# Sequence determinants of a two-helix minibinder on a t-SNARE coiled-coil homology protein

## The target surface and the starting binder

The surface covered by the binder is a long helical stripe of greasy side chains edged with charged ones. It belongs to the t-SNARE coiled-coil homology domain-containing protein from Candidatus Kaiserbacteria. All structures here are models, and every verdict on binding is a calculation, not a measurement.

Target sequence: MITDMDITKLKGVFALQADMQHGFREVGERFDQMDEKVDTIASAVGRIENAIDGLAGAIQDLRTENGAGTAHLLRHDRQIEALAVATKITLSH

Starting binder, the first reference: SELRALQRGTEALSQTLDAMTAELQRTLARLQGGEASDFTLEELERYRATAEGILREAVRLVRDLRAVYRRATS

Predicted complex (target, then binder):
């Protein structure tokens, strides 16, 4: 014989299962959002690395200009960049 | 919850990256304008290592939390 207490217990179990299933779906959606944030971070790191390369290059150019003549150093800079392109090494500025 | 903490941490990392990017861009603009750089090459390498570390940490945190979720649902 199924009692009113037995029916209330079953309703409680079904409600808990539905709540758990909703919680799992919500967690999955949050992970999708986190993947997008990681991609945004990766893009921002790329931009920072390009800015670092540009600033480092400018600093190095200023230090080499203090010693030898500028025409000498400019020739070597072009030769280094041409070599980097030929070897598929990018010297970003 | 752990997801809320991860979301806060991700926002803090993004804010750190934005602040570093703006500082480097201002310094480059000043240097191109004829001012001296406030950064040494060693400090720039530290900035690169920090940025790469931030990305590694973000990837690790999402991966580790996803693994906990998968164990709980398998």
């Amino acid at each position: 014989m199924i009692t009113d207490m037995d029916i209330t217990k079953l309703k409680g179990v079904f409600a808990l299962q539905a709540d758990m299933q909703h919680g799992f779906r919500e967690v999955g959606e949050r992970f999708d959002q986190m993947d997008e944030k990681v991609d945004t971070i990766a893009s921002a790191v790329g931009r920072i690395e390009n800015a670092i390369d540009g600033l480092a290059g400018a600093i190095q150019d200023l230090r080499t200009e203090n010693g030898a003549g500028t025409a000498h150093l400019l020739r070597h800079d072009r030769q280094i960049e041409a070599l980097a392109v030929a070897t598929k090494i990018t010297l970003s500025h | 919850s752990e997801l809320r903490a991860l979301q806060r941490g991700t926002e803090a990392l993004s804010q750190t990256l934005d602040a570093m990017t703006a500082e480097l861009q201002r310094t480059l603009a000043r240097l191109q304008g004829g001012e001296a750089s406030d950064f040494t090459l060693e400090e720039l390498e530290r900035y690169r290592a920090t940025a790469e570390g931030i990305l590694r940490e973000a990837v690790r945190l999402v991966r580790d939390l996803r693994a906990v979720y998968r164990r709980a649902t398998s």

On the target, F24, V27, F31, M34, I41, V45, I48, I52, L55 and I59 form the greasy stripe, while R30, D35, E49 and D53 supply charge beside it. The binder is a 74-residue minibinder with two helices joined by a loop. Leucines from both helices cover the stripe. Near the binder's C-terminus, R66 pairs with target D35 and Y69 sits among F24, V27 and F31. Each mutant below is compared with the reference of the moment.

## Helix 2 along the charged edge

The first mutant carries V to A at position 59, in helix 2. The substitution is predicted to be harmless, and the reference stays. V59 only grazes target V38, and A59 does the same, so trimming this side chain probably removes little that matters.

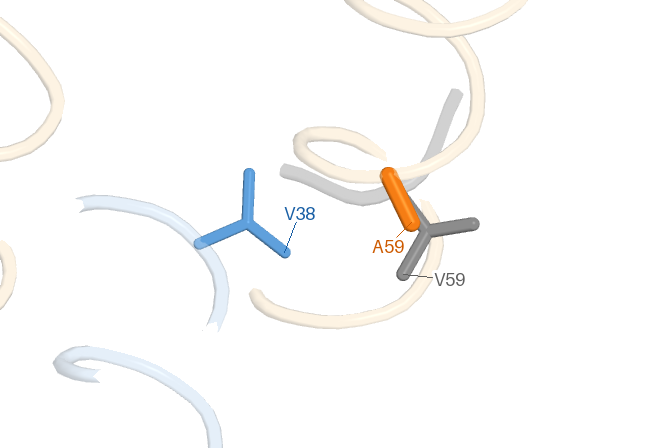
V to A at position 59, near target V38, with the old side chain in gray, the new one in orange and the target in blue. Only one of the repeated predictions is pictured each time, with dashes for its possible hydrogen bonds; the text goes by what most predictions agree on, which may be fewer bonds.

The next mutant carries E to R at position 52, in helix 2. It is predicted to improve binding and becomes the new reference. E52 lies close to target E49, acid facing acid; R52 forms a salt bridge with E49 instead. Replacing repulsion with attraction is the likely reason.

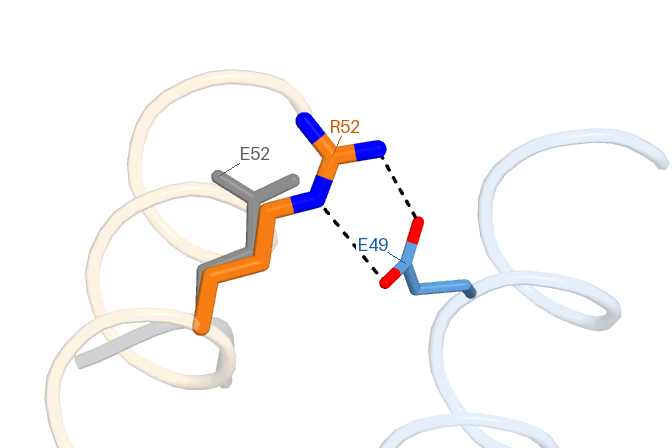
E to R at position 52, beside target E49.

Another mutant carries R to A at position 66, in helix 2. The substitution is predicted to be severely harmful, and the reference stays. R66 rests on target F31 and forms a salt bridge with D35. Alanine has no charge to offer D35, which may be why the model no longer settles on a credible complex.

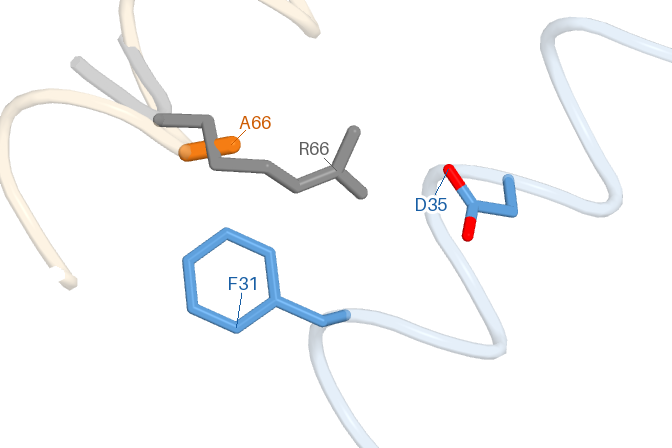
R to A at position 66, near target F31 and D35.

One helical turn's neighbor is tested with L to M at position 65. Affinity is expected to hold steady, and the reference stays. Both side chains lie against target F31. Methionine is also flexible and nonpolar, so it plausibly fills the same role, even though L44 loses its contact with I52.

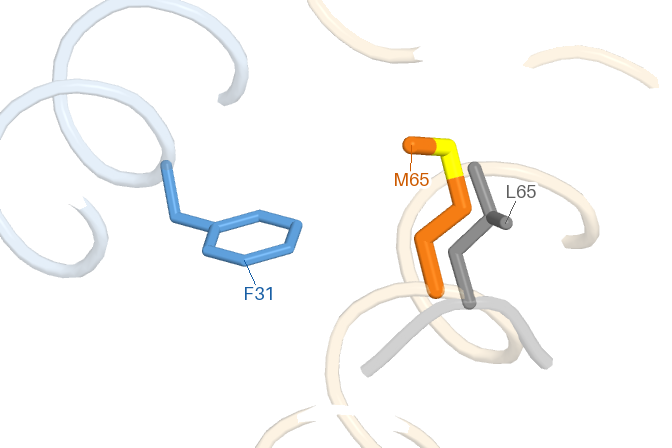
L to M at position 65, against target F31.

## Both helices, from the N-terminal half to the far end

A triple mutant combines D to V at position 18 in helix 1 with E to Y at position 43 and L to F at position 65 in helix 2. Together they are expected to reduce affinity drastically, and the reference stays. Before the change, D18 forms a salt bridge with target R47, E43 hydrogen-bonds to H76, and L65 covers F31. Afterwards no reliable complex is modelled. Lost polar pairing may contribute, but the substitutions cannot be separated.

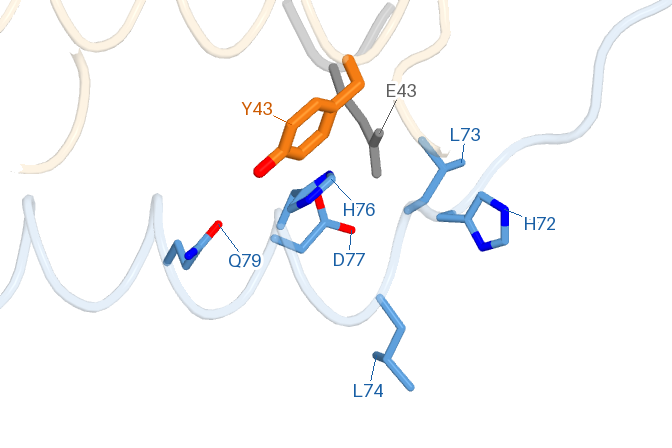
E to Y at position 43, shown on the earlier design's pose, near target H72, L73, L74, H76, D77 and Q79.

The following mutant carries Y to Q at position 47, in helix 2. It is predicted to impair binding, and the reference stays. Y47 hydrogen-bonds to target Q79 and lies against I80; Q47 keeps neither contact and only skims I52. Losing the aromatic ring's nonpolar surface is a plausible cause.

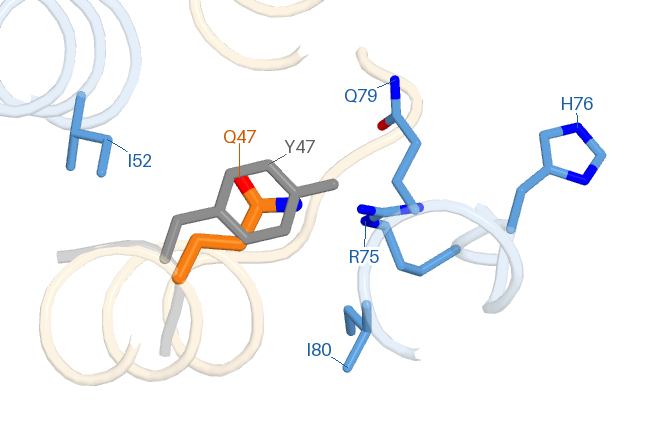
Y to Q at position 47, near target I52, R75, H76, Q79 and I80.

In helix 1, a mutant carries L to V at position 6. The modelled interaction is essentially unchanged in strength, and the reference stays. Leucine and valine both touch target M34, which suggests that a smaller nonpolar side chain is enough here.

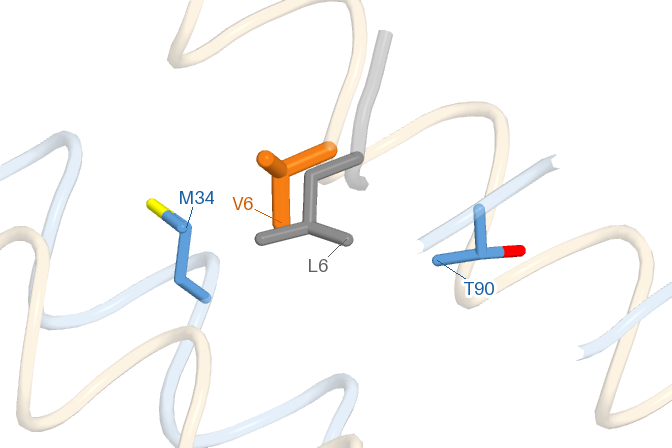
L to V at position 6, near target M34 and T90.

Back in helix 2, a mutant carries L to F at position 44. The modelled interaction gets much weaker, and the reference stays. L44 nestles among target I52, L55 and A56, whereas the phenylalanine version gives no dependable complex. The larger, rigid ring may not fit the space leucine fills.

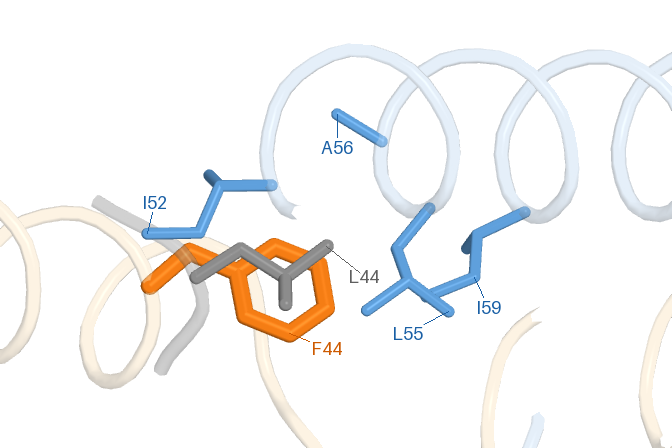
L to F at position 44, near target I52, L55, A56 and I59.

## The middle of the helix pair

The next mutant carries L to M at position 17, in helix 1. It is expected to reduce affinity, and the reference stays. L17 touches target A44, while M17 reaches I41 and V45 as well. The local contacts therefore do not explain the result, although L3, L13 and T16 each lose a contact elsewhere.

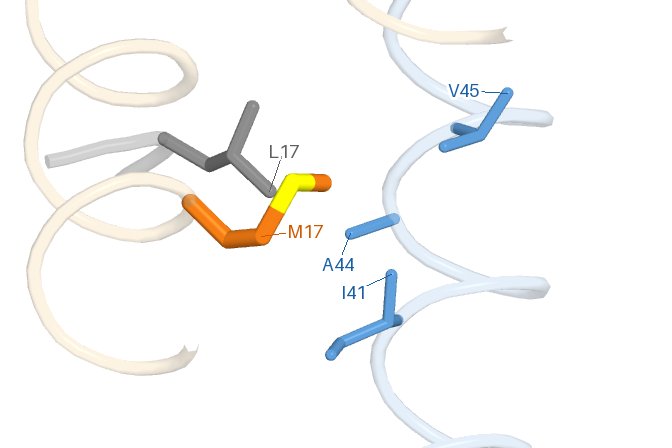
L to M at position 17, near target I41, A44 and V45.

Position 52 is revisited with R to L. The substitution is predicted to be harmful, and the reference stays. R52 pairs with target E49; L52 still lies against E49 but cannot form the salt bridge. That loss is the probable reason, in keeping with the earlier change from glutamate.

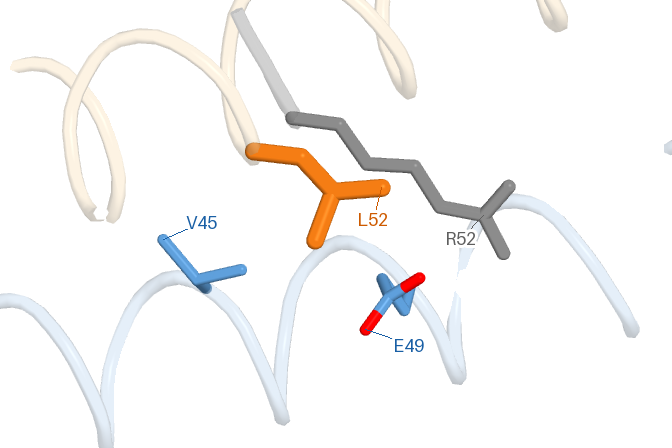
R to L at position 52, near target V45 and E49.

Another helix 2 mutant carries V to W at position 62. It is predicted to impair binding strongly, and the reference stays. V62 touches target M34 and V38, and W62 adds F31 and D35. More contact does not mean a better fit: the bulky ring may disturb its surroundings, where L44 loses I52 and R48 loses E49.

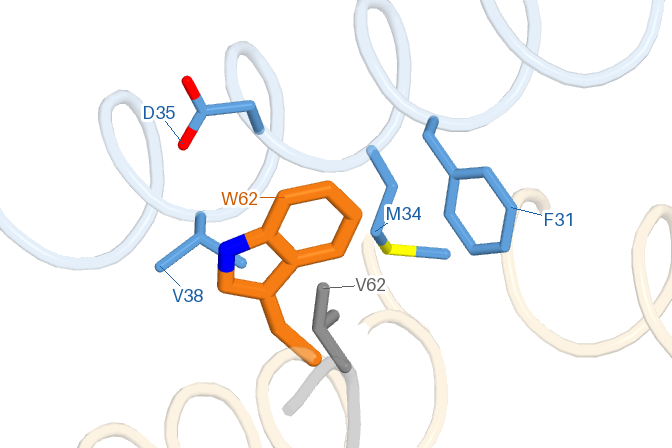
V to W at position 62, near target F31, M34, D35 and V38.

A triple mutant combines A to K at position 5 in helix 1 with L to K at position 61 and R to K at position 66 in helix 2. This set is predicted to be helpful, and the mutant becomes the new reference. K5 has no steady target contact, K61 gives up L61's contact with L91, and K66 retains both F31 and the salt bridge with D35. Lysine keeps arginine's positive charge at position 66, but the source of the gain cannot be assigned to any one substitution.

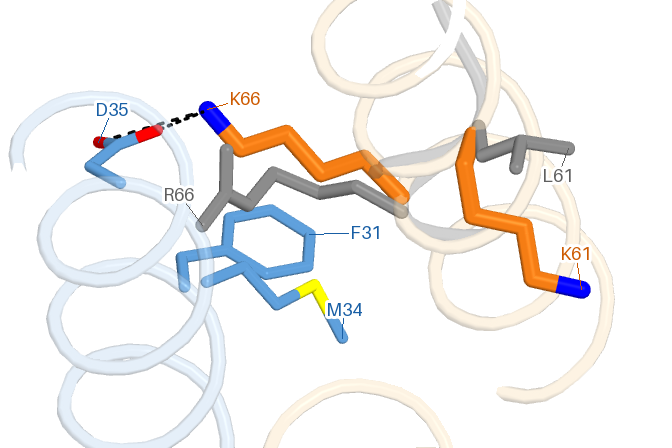
R to K at position 66 and L to K at position 61, near target F31, M34 and D35.

## The loop

A loop mutant carries E to R at position 35. The modelled interaction gets stronger, and the mutant becomes the new reference. E35 has no steady target contact and R35 merely brushes L55, yet the binder adopts a different pose. L6, formerly on M34, now meets F24 and V27. The small local contact does not explain the gain.

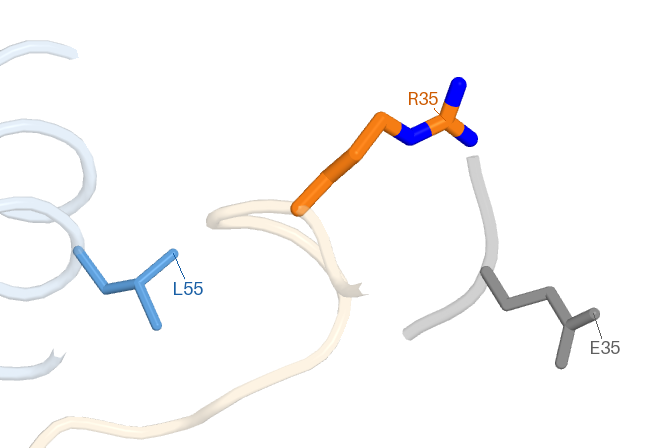
E to R at position 35, near target L55.

The same loop position is then changed from R to Q. This is expected to reduce affinity greatly, and the reference stays. Q35 has no steady target contact, and the pose changes again. Loss of positive charge may matter, but so slight a contact cannot account for so large an effect.

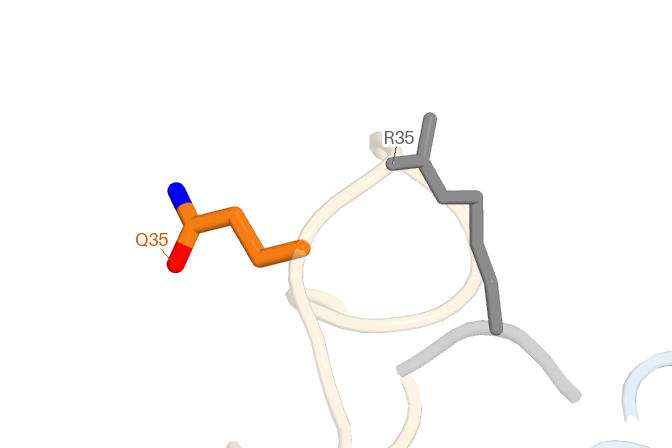
R to Q at position 35, with no target residue close enough to be drawn.

## Helix 1 in the new pose

Position 6 returns with L to Q. The substitution is predicted to be neutral, and the reference stays. Q6 loses L6's contacts with target F24 and V27, and Y69 loses its hydrogen bond to the backbone of F24. New polar contacts, Q7 with E26 and E11 with R30, may offset these losses.

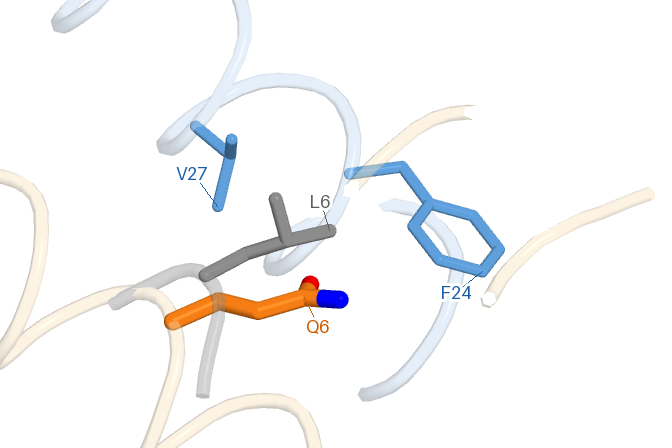
L to Q at position 6, near target F24 and V27.

A triple mutant combines T to W at position 10 and L to W at position 31 in helix 1 with G to F at position 34 in the loop. Predicted affinity stays level, and so does the reference. W10 loses T10's hydrogen bond to target R30, W31 no longer reaches L55, and F34 gains H76 and Q79. Gains and losses may balance, but the individual effects remain hidden.

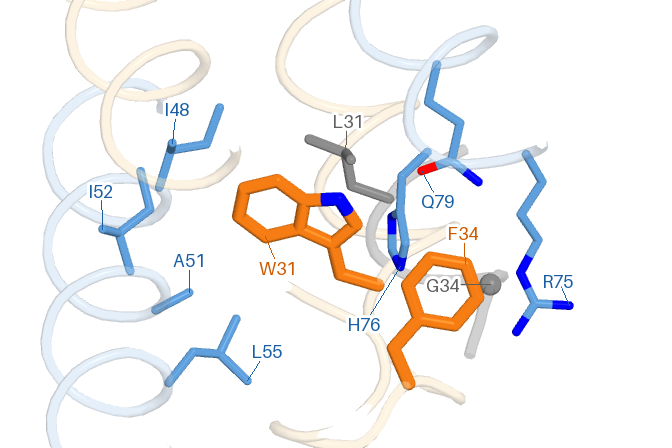
L to W at position 31 and G to F at position 34, near target I48, A51, I52, L55, R75, H76 and Q79.

The last mutant carries L to T at position 17. It is predicted to bind about as well as the reference, which stays. L17 touches target M34, K37, V38 and I41; T17 keeps only K37 and I41. In this pose, the surrounding contacts apparently compensate for a smaller, more polar side chain.

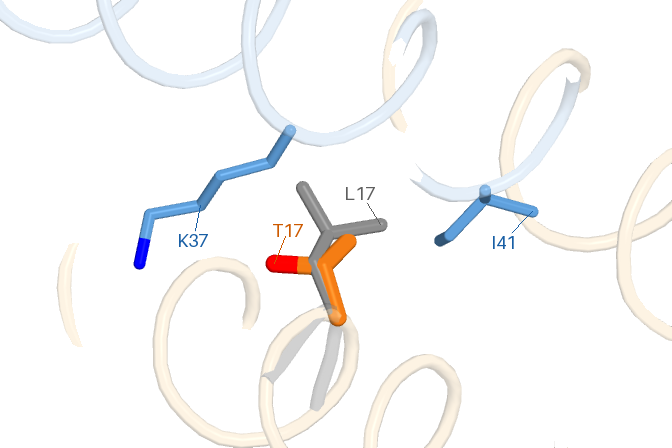
L to T at position 17, near target K37 and I41.

## The final design

The overall best is the mutant that introduced R35. It carries E52R, A5K, L61K, R66K and E35R, and is predicted to bind far better than the starting design.

Final binder sequence: SELRKLQRGTEALSQTLDAMTAELQRTLARLQGGRASDFTLEELERYRATARGILREAVRKVRDLKAVYRRATS

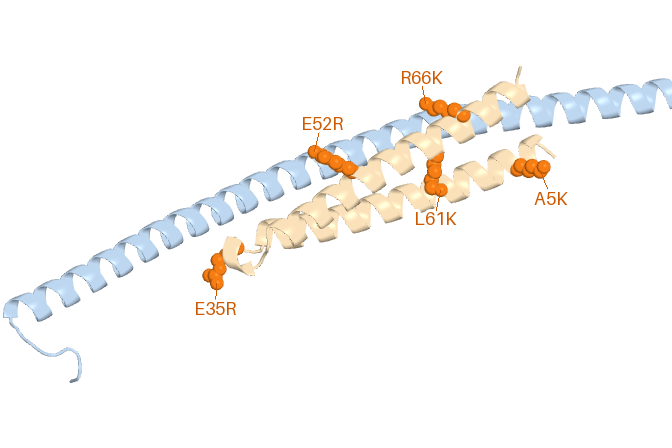
The whole final complex, with the target in pale blue, the binder in pale orange and the side chains that differ from the start as orange spheres.

## What this surface asks of a binder

The predictions favor a nonpolar core matched by charges at its edge. In the final model, L24, L28, L31, L44 and L55 cover the target's stripe from I41 to A56, while L65 and Y69 hold the end around F24 and F31. At position 44, leucine is preferred and phenylalanine is best avoided. At 62, valine is favored over tryptophan. Position 65 accepts leucine or methionine; phenylalanine there was tested only alongside other changes, so its own effect is unknown.

Charge should oppose charge. Arginine at 52 suits target E49 better than glutamate or leucine, and R48 adds salt bridges to E49 and D53. Position 66 needs a positive side chain for D35: alanine is predicted to be very damaging, while lysine keeps the contact, though it was tested only in a combination.

In the loop, arginine at 35 is favored over glutamate and glutamine, for reasons the contacts leave open. Tyrosine at 47 outperforms glutamine in the earlier pose, but it is not among the final model's contacts. Positions 6 and 59 look forgiving. Position 17 depends on context: methionine is predicted to be harmful in the earlier pose, threonine harmless in the later one. Above all, the predictions caution against adding bulk simply to gain contacts.